# Design review of a nanobody against a Sphingomonas response regulator

The target was a DNA-binding NarL/FixJ family response regulator from Sphingomonas.

Target sequence: MTELTLKGCSILVVEDEYLLAEELSAALAAESVQVVGPAATVEQGTAFLRDTPRLNGAILDVNLRGEPVFDLADMLAEQGVPFMFTTGYDASIIPDRFTHVARYEKPLRMSQIIKTMGQLSYDMKV

Starting nanobody, numbered sequentially along the chain: QVQLQESGGGLVQPGGSLRLSCAASGRTSGIVYTSWFRQAPGKEREFVAVAYRARNRTFYADSVQGRFTVSRDDAKNTVYLQMNSLKPEDTAVYYCAILVKPSSREHDYYWGQGTQVTVSS

This is the structural model for those sequences.
Amino acid sequence: MTELTLKGCSILVVEDEYLLAEELSAALAAESVQVVGPAATVEQGTAFLRDTPRLNGAILDVNLRGEPVFDLADMLAEQGVPFMFTTGYDASIIPDRFTHVARYEKPLRMSQIIKTMGQLSYDMKV
Amino acid sequence: QVQLQESGGGLVQPGGSLRLSCAASGRTSGIVYTSWFRQAPGKEREFVAVAYRARNRTFYADSVQGRFTVSRDDAKNTVYLQMNSLKPEDTAVYYCAILVKPSSREHDYYWGQGTQVTVSS
């Protein structure tokens, strides 16, 4: 399979740990991605989704403090925006409806995140 | 309130093709996506493909990429899985599943009954 580039994509990052959000954003920016956010809350992520009509993908932290990220995931699915989950140390129960969604345990390897997002966003660039 | 019926399974030789259908009936307004899974005897259920209604997005498991194609007929509330270059490893019961949004706050997820695909010489 030919490796896909993220150049020109807009990708929403939802992560409330500042240093990790910065690291994800830098890794995406190095691939010429327009990073949307990062958002630290579901409310911020929802606002970014509403304000970004051509969002190409999203990376969602399942362990976001204070509220479940899954309502935002539902909104992304409804709009056909591909997304993936990141998960922390504590096992988080991801609803059965998201069984097809890629998920990666922290600590993250940025090269795998970039590869996965490239695969997920392929049709959005065409 | 949604019923799914898979069809199109059967026995086929290696290298052959089959087209599966997943027809949805009942209260089908608000479809978000339809997905295909499969389960071989003694194995866990695995993802095969998904077709999102919005933007006509599709995504495939690595094991079927390039061999299987998912498509939608919104007028018939039917999703198809075209399976080409079939291998013995593709032998499984194939299930479709659908996510619907009947209200602004509620998502419902339904499974079909499955259709058997057997790839054998």
């Amino acid at each position: 399979m030919t490796e896909l580039t993220l150049k020109g994509c807009s990708i929403l990052v939802v992560e409330d740990e500042y240093l990790l959000a910065e690291e994800l954003s830098a890794a995406l920016a190095a691939e010429s991605v327009q990073v949307v956010g990062p958002a630290a809350t579901v409310e911020q992520g929802t606002a970014f989704l509403r304000d970004t009509p051509r969002l190409n993908g999203a990376i969602l932290d399942v362990n976001l403090r204070g509220e479940p990220v899954f309502d935002l995931a539902d909104m992304l699915a409804e709009q056909g925006v591909p997304f993936m989950f990141t998960t922390g140390y504590d096992a988080s129960i991801i609803p059965d409806r998201f069984t097809h969604v890629a998920r990666y345990e922290k600590p993250l390897r940025m090269s795998q995140i970039i590869k996965t997002m490239g695969q997920l966003s392929y049709d959005m660039k065409v | 309130q949604v019923q799914l019926q898979e069809s199109g399974g059967g026995l086929v030789q290696p290298g052959g093709s089959l087209r599966l259908s997943c027809a949805a009936s009942g209260r089908t307004s608000g479809i978000v996506y339809t997905s295909w899974f499969r389960q071989a005897p003694g194995k866990e259920r695995e993802f095969v493909a998904v077709a999102y209604r919005a933007r006509n997005r599709t995504f495939y498991a690595d094991s079927v990429q390039g061999r299987f194609t998912v498509s939608r007929d919104d007028a018939k509330n039917t999703v198809y899985l075209q399976m080409n270059s079939l291998k013995p490893e593709d032998t499984a019961v194939y299930y479709c599943a659908i996510l619907v949004k009947p209200s602004s706050r509620e998502h419902d997820y339904y499974w079909g009954q499955g259709t058997q695909v057997t790839v054998s010489s």

All structures were computed, and each mutation's effect was inferred from those predictions rather than measured.

## The patch around target Arg97

Round 1 tested Y33F+Y109L. Binder Tyr33 hydrogen-bonded to the backbone of target Arg97 and lay against His100, while binder Tyr109 rested on target Asp96 and Arg97. The predicted effect on binding was roughly null, so the starting design remained the incumbent. Phe33 touched target Arg97 and His100, and Leu109 kept only Arg97. Binder Arg55 and His107 also picked up target Gly80 and Arg97, respectively. The hydrogen bond from position 33 therefore seemed dispensable.

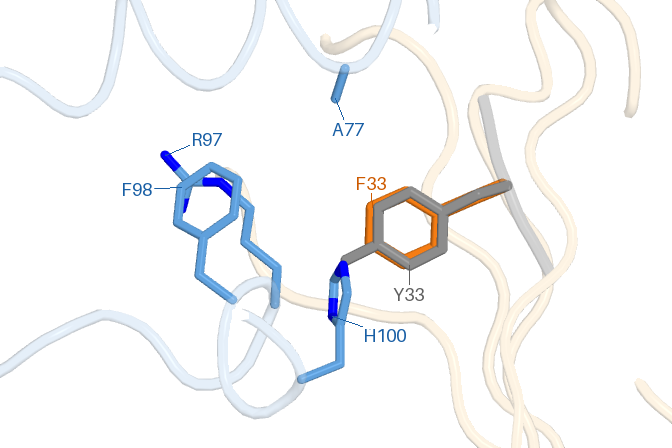
Y33F is shown near target Arg97 and His100, with the old side chain gray, the new one orange and target residues blue. Dashes in these pictures mark polar contacts in a single prediction; a bond that most other predictions lack is treated as absent in the text.

Round 2 introduced L99N+P102Y in CDR3. Binder Leu99 leaned on target Arg97, whereas Pro102 had no consistent partner. The model estimated that the pair left binding essentially unchanged, and it was not kept. Asn99 still met target Arg97 and Tyr102 made no lasting contact, suggesting that position 99 did not need a hydrophobic side chain.

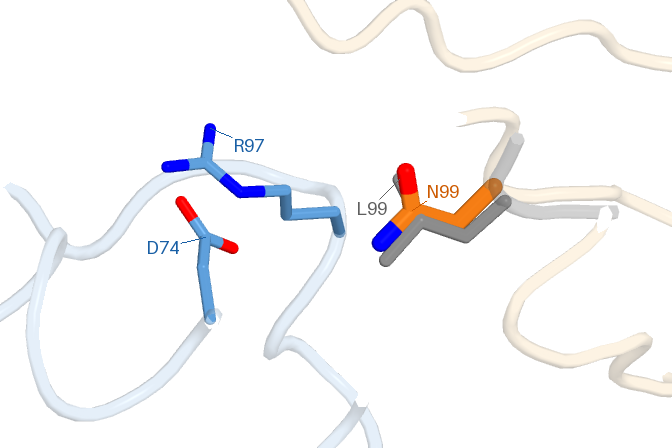
L99N is shown beside target Asp74 and Arg97.

## CDR2 and the rings around target His100

Round 3 brought Y52L+R55K to CDR2. Binder Tyr52 sat against target Ala77 and hydrogen-bonded to His100. Binder Arg55 bonded to the backbone of target Pro53 and Gln79 and touched Met124. With these mutations, predicted engagement was severely impaired, and the incumbent stood. The model could not place the variant reliably, so its contacts were unknown. Leucine lacks tyrosine's hydroxyl and lysine offers fewer hydrogen-bond donors than arginine, and either loss could have mattered.

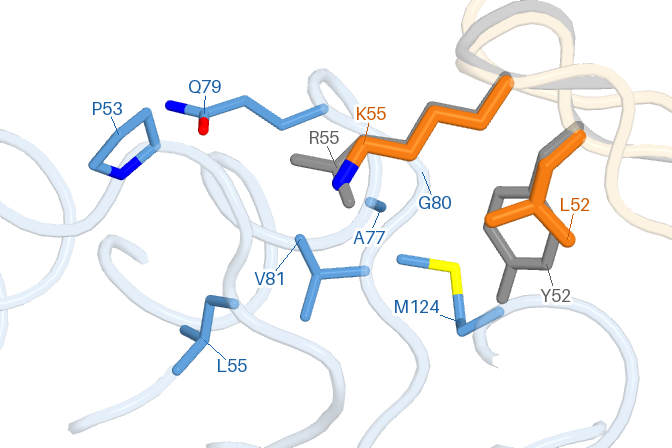
Y52L+R55K is overlaid on the incumbent's pose near target Pro53, Ala77, Gln79 and Met124.

Round 4 tried Y33W+Y109L, replacing the binder tyrosines that met target Arg97 and His100 (Tyr33) and target Asp96 and Arg97 (Tyr109). This form was predicted to grip the target far less tightly and was dropped. No dependable pose emerged, but the variant differed from that of round 1 only at position 33. That singled out tryptophan, whose double ring was probably too large for a space that accepted phenylalanine.

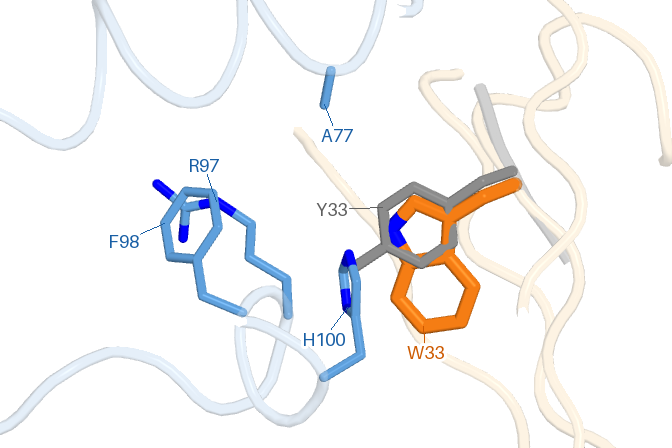
Y33W is shown among target Ala77, Arg97, Phe98 and His100.

Round 5 combined V32L+Y52N+A54V+R57F. Binder Val32 touched target Ala77 and Glu78, Tyr52 met target Ala77 and His100, and Ala54 touched target Gln79. Binder Arg57 lay across target Gly80, Pro82 and Met124 and bonded to the Leu120 backbone. The prediction for this set was strongly unfavorable, and it was discarded. With the pose unresolved, lost hydrogen bonds and crowding against the target helix were both plausible causes.

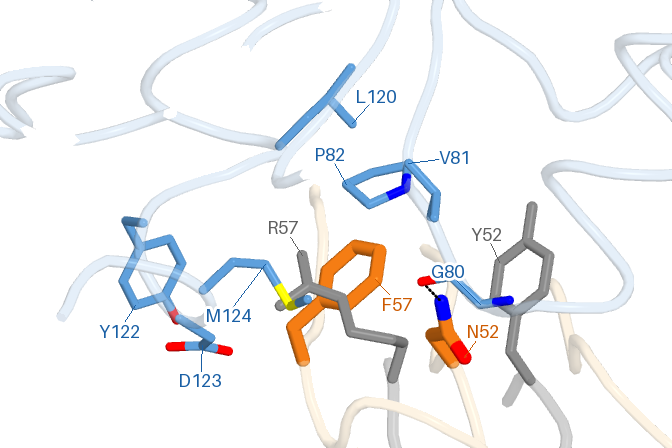
Y52N+R57F is shown with target Gly80, Pro82, Leu120 and Met124.

Round 6 exchanged aromatic rings through Y52H+F59W. Binder Tyr52 spanned target Ala77 and His100, and binder Phe59 rested on target Leu120. The model estimated that binding fell sharply, leaving the incumbent in place. It offered no trustworthy arrangement of the chains. Histidine may have been too short to reproduce the tyrosine's hydrogen bond, or tryptophan too broad for its site.

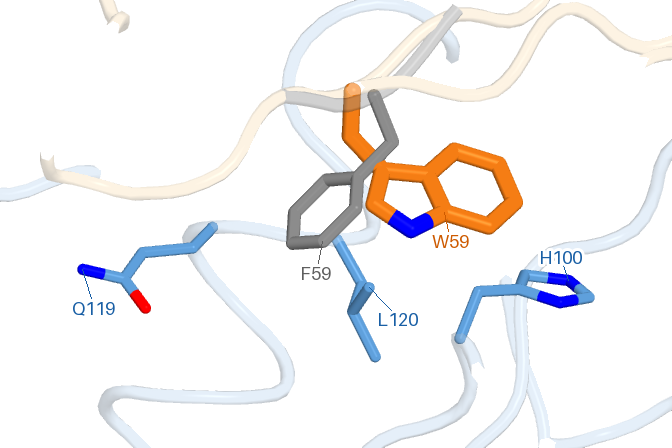
F59W is superimposed on the incumbent's pose beside target His100, Gln119 and Leu120.

Round 7 tested Y52S+A54L, altering the binder's ring against target Ala77 and His100 and its methyl group against target Gln79. Once the binder took these on, its expected engagement was greatly weakened, and neither was retained. Its placement was uncertain. Leucine, asparagine, histidine and serine at position 52 had now all accompanied large losses, hinting that the tyrosine mattered, although it was never changed alone.

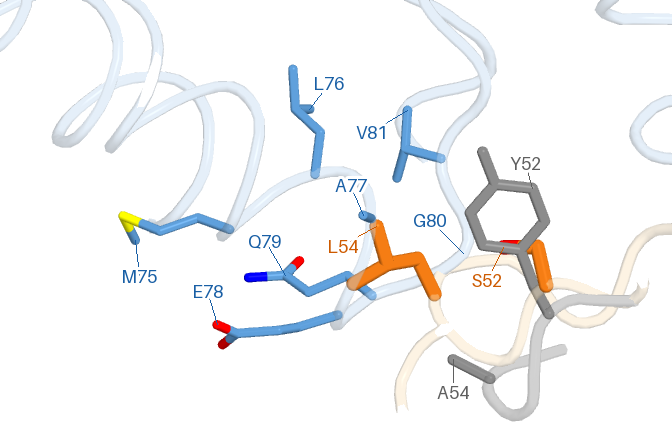
Y52S+A54L is laid over the incumbent's pose near target Ala77, Glu78 and Gln79.

## The CDR2 turn at target Gln79 and the flanking loops

Round 8 paired A54G+Y109I. Binder Ala54 abutted target Gln79, and binder Tyr109 covered target Asp96 and Arg97. The resulting form was modelled as holding the target much more weakly and was set aside. No contacts could be assigned. Glycine might have loosened the CDR2 turn, or isoleucine, which branches close to the backbone, might have fitted poorly where leucine had been tolerated.

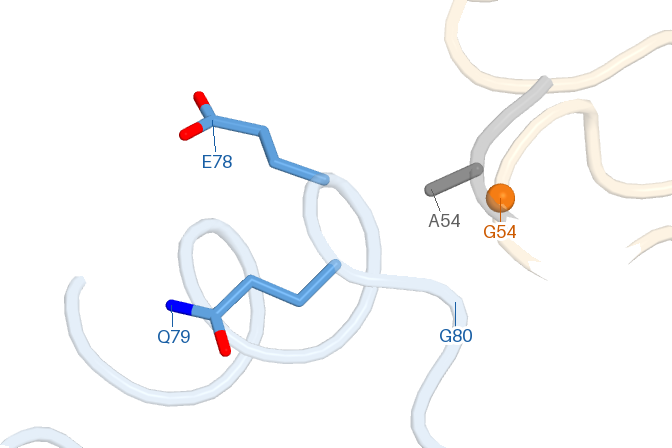
A54G is shown next to target Glu78, Gln79 and Gly80.

Round 9 applied Y33W+R55L. Both original binder residues hydrogen-bonded to the target's backbone, Tyr33 at Arg97 and Arg55 at Pro53 and Gln79. The computed effect on binding was heavily unfavorable, so the incumbent stayed. The variant found no convincing pose. Tryptophan was already suspect from round 4, which obscured any additional cost of losing the arginine's hydrogen bonds.

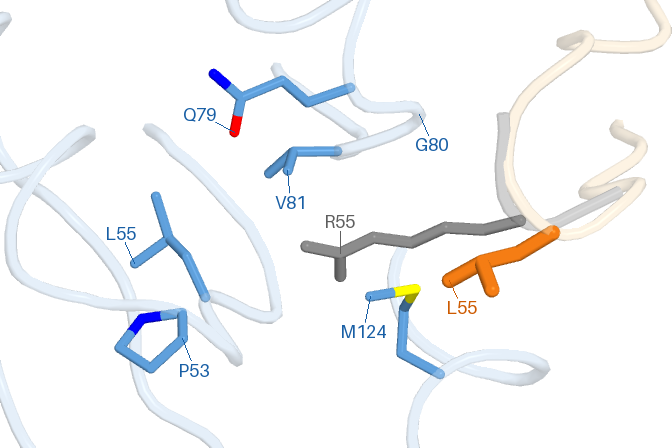
R55L is overlaid on the incumbent's pose with target Pro53, Gln79 and Met124.

Round 10 examined A54H+R57T. Binder Ala54 sat by target Gln79, while binder Arg57 reached target Gly80, Pro82, Leu120 and Met124. By the model's estimate the pair greatly diminished binding, and it was rejected. The geometry was too uncertain to read. Threonine probably lacked arginine's reach, and histidine may have crowded the turn.

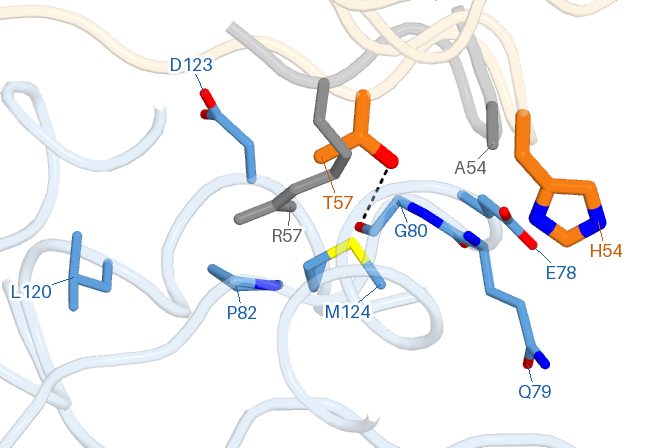
A54H+R57T is shown with target Gln79, Pro82, Leu120 and Met124.

Round 11 made Y33G+A54I+H107N+Y109F. Binder His107 touched target Asp74 and hydrogen-bonded to Glu78. Binder Ala54 met target Gln79, and both tyrosines contacted target Arg97. With this set, engagement was predicted to be badly impaired, and the incumbent was unchanged. No reliable complex was obtained. Removing the ring at position 33 could have left a cavity, but the other mutations could equally have contributed.

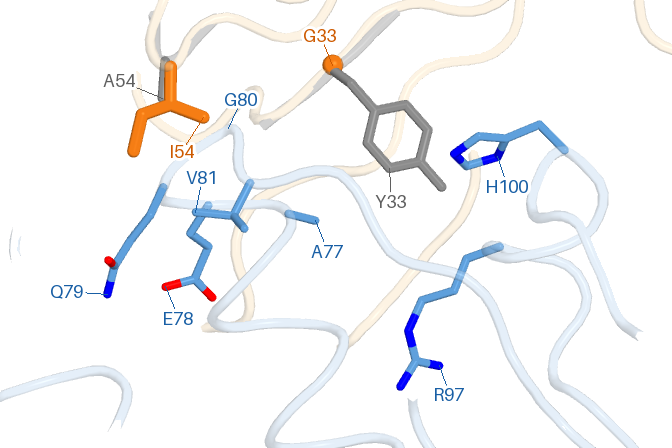
Y33G+A54I is placed on the incumbent's pose near target Gln79, Arg97 and His100.

Round 12 tried Y33L+R55G+E106D+Y109L. The binder's tyrosines flanked target Arg97, its Arg55 bonded to target Pro53 and Gln79, and its Glu106 had no regular contact. This form was expected to grip far less tightly and was not pursued. The model could not settle on its position. Since Y109L had been tolerated in round 1, losing the ring at 33 or the arginine at 55 seemed the likelier cause.

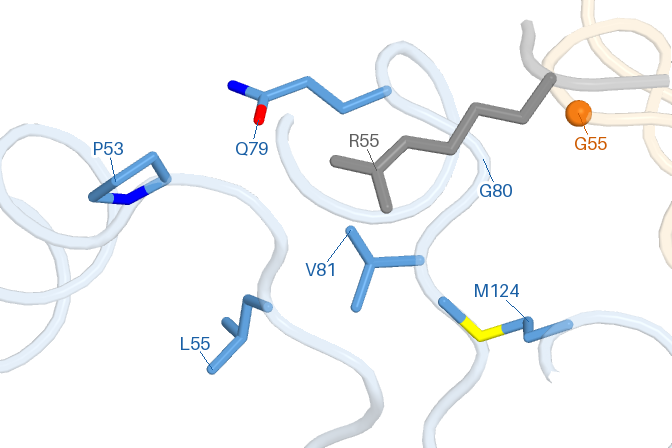
R55G is shown near target Pro53, Leu55, Gln79 and Met124.

## Binder position 57 and the CDR3 loop

Round 13 combined Y33F+R57Y+L99N+K101G. Binder Tyr33 and Leu99 contacted target Arg97, and binder Arg57 spanned target Gly80, Pro82, Leu120 and Met124. Binder Lys101 formed a salt bridge with target Glu78. The predicted effect on binding was favorable, and this variant became the incumbent, carrying all four mutations forward.

Tyr57 kept the hydrogen bond to the backbone of target Leu120 and lay against Pro82, Asp123 and Met124. Phe33 touched target Ala77, Arg97 and His100, Asn99 stayed on target Arg97, and Gly101 gave up the salt bridge. Y33F and L99N had appeared in neutral pairs, which pointed tentatively to the other two mutations. A tyrosine ring may have suited the proline and methionine surface, or glycine may have let CDR3 relax.

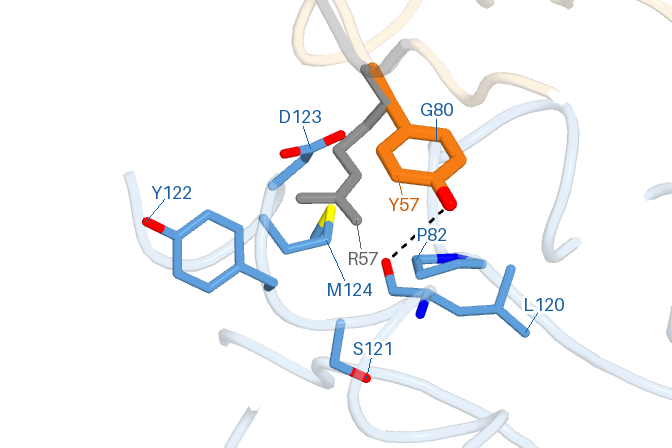
R57Y is shown among target Pro82, Leu120, Asp123 and Met124.

Round 14 tested Y57R+V100I+S104P+H107Y. Binder Tyr57 held the contacts just described, and binder His107 now hydrogen-bonded to target Asp74 and touched Arg97. Binder Val100 and Ser104 had no stable partners on the target. The model estimated a steep drop in binding, so the round 13 design was retained. No credible pose resulted. Arginine at 57 had been workable in the starting design, so a bulkier residue at 107 or a reshaped CDR3 may have contributed.

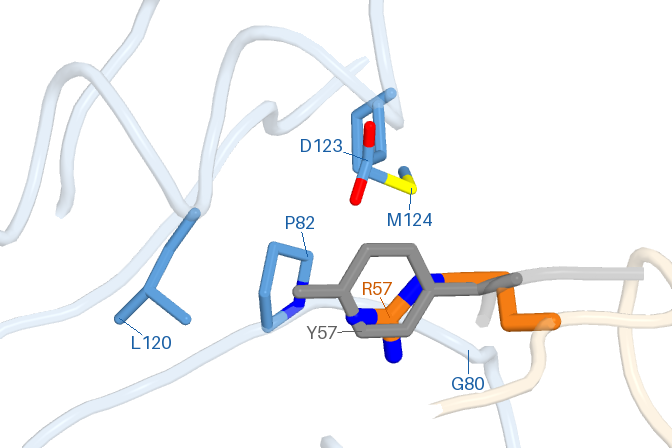
Y57R is shown with target Gly80, Pro82, Leu120 and Met124.

## CDR1 and CDR3 at the rim

Round 15 introduced I31T+Y109L. Binder Ile31 made no persistent contact, and binder Tyr109 lay on target Asp96 and Arg97. With both mutations, predicted engagement was enhanced, and they passed into a new incumbent. Thr31 remained free of the target, and Leu109 touched only target Arg97. Binder Phe59 gained target Gln119, while binder Phe33 lost target Ala77. These small shifts did not clearly explain the gain.

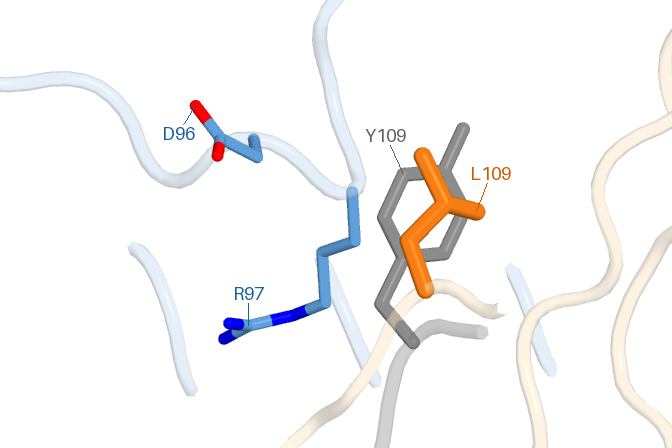
Y109L is shown beside target Asp96 and Arg97.

Round 16 made V32L+F33R in CDR1. Binder Val32 nestled against target Ala77 and Glu78, and binder Phe33 against target Arg97 and His100. This form was predicted to hold the target far more loosely, and the round 15 design stood. Its binding geometry was unresolved. Arginine would have put a positive charge near target Arg97, and leucine may have crowded the helix, as was possible in round 5.

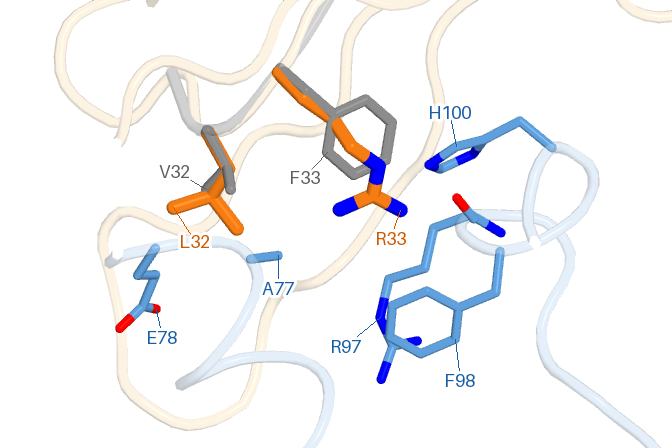
V32L+F33R is superimposed on the incumbent's pose near target Ala77, Glu78, Arg97 and His100.

Round 17 tried P102Y+D108P. Binder Pro102 only grazed target Glu78, and binder Asp108 had no sustained contact. The computed effect on binding was favorable, and both mutations were kept. Neither new residue engaged the target consistently, so contacts did not account for the result. P102Y had been part of a neutral pair in round 2, and proline at 108 may have stiffened CDR3 usefully, but neither was isolated.

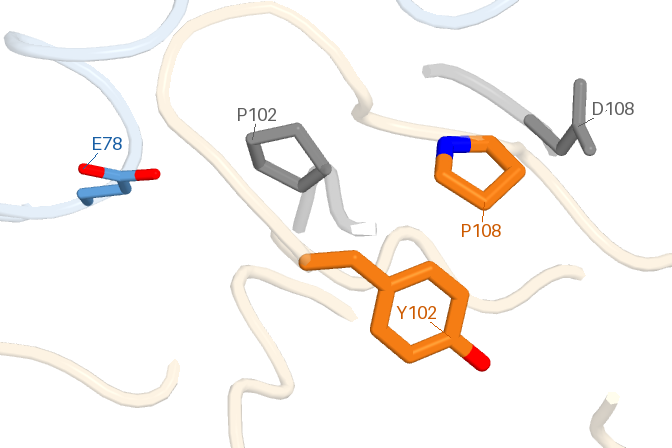
P102Y+D108P is shown with target Glu78.

## The whole interface

The round 17 design was the best overall, with a confidently modelled interface and far better predicted binding than the start. It carried I31T+Y33F+R57Y+L99N+K101G+P102Y+D108P+Y109L.

Final sequence: QVQLQESGGGLVQPGGSLRLSCAASGRTSGTVFTSWFRQAPGKEREFVAVAYRARNYTFYADSVQGRFTVSRDDAKNTVYLQMNSLKPEDTAVYYCAINVGYSSREHPLYWGQGTQVTVSS

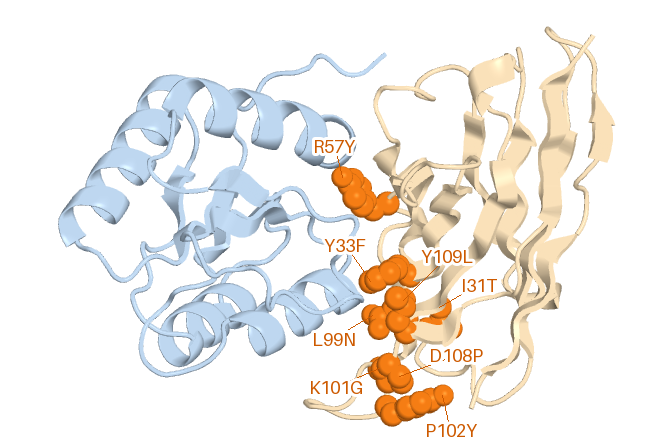
The final complex is shown with the target pale blue, the binder pale orange and side chains that differ from the start as orange spheres.

The predictions favored a largely aromatic cradle for target His100, built from binder Phe33, Phe37, Phe47, Val50 and a hydrogen-bonding Tyr52. Positions 37, 47 and 50 were never varied. Position 33 accepted phenylalanine or tyrosine, and tryptophan there was the clearest thing to avoid. Glycine, leucine and arginine at 33 appeared only in much poorer combinations.

Against the target helix at Ala77 to Gln79, the favored designs kept the binder's small Val32 and Ala54. They also kept long side chains able to hydrogen-bond to the target's backbone: binder Arg55 to target Leu55 and Gln79 in the final model, and binder Tyr57 to target Leu120. Binder Phe59 covered target Gln119 and Leu120. Every variant that altered binder position 32, 52, 54, 55, 59 or 107 fared far worse, though always alongside other mutations.

In CDR3, the predictions favored retaining His107 against target Asp74, Glu78 and Arg97, while leucine sufficed at 109 and the Lys101 salt bridge appeared expendable. Overall, they favored preserving the aromatic core and the CDR2 hydrogen bonds, with room for change at binder position 57 and at loop positions just outside the contact surface.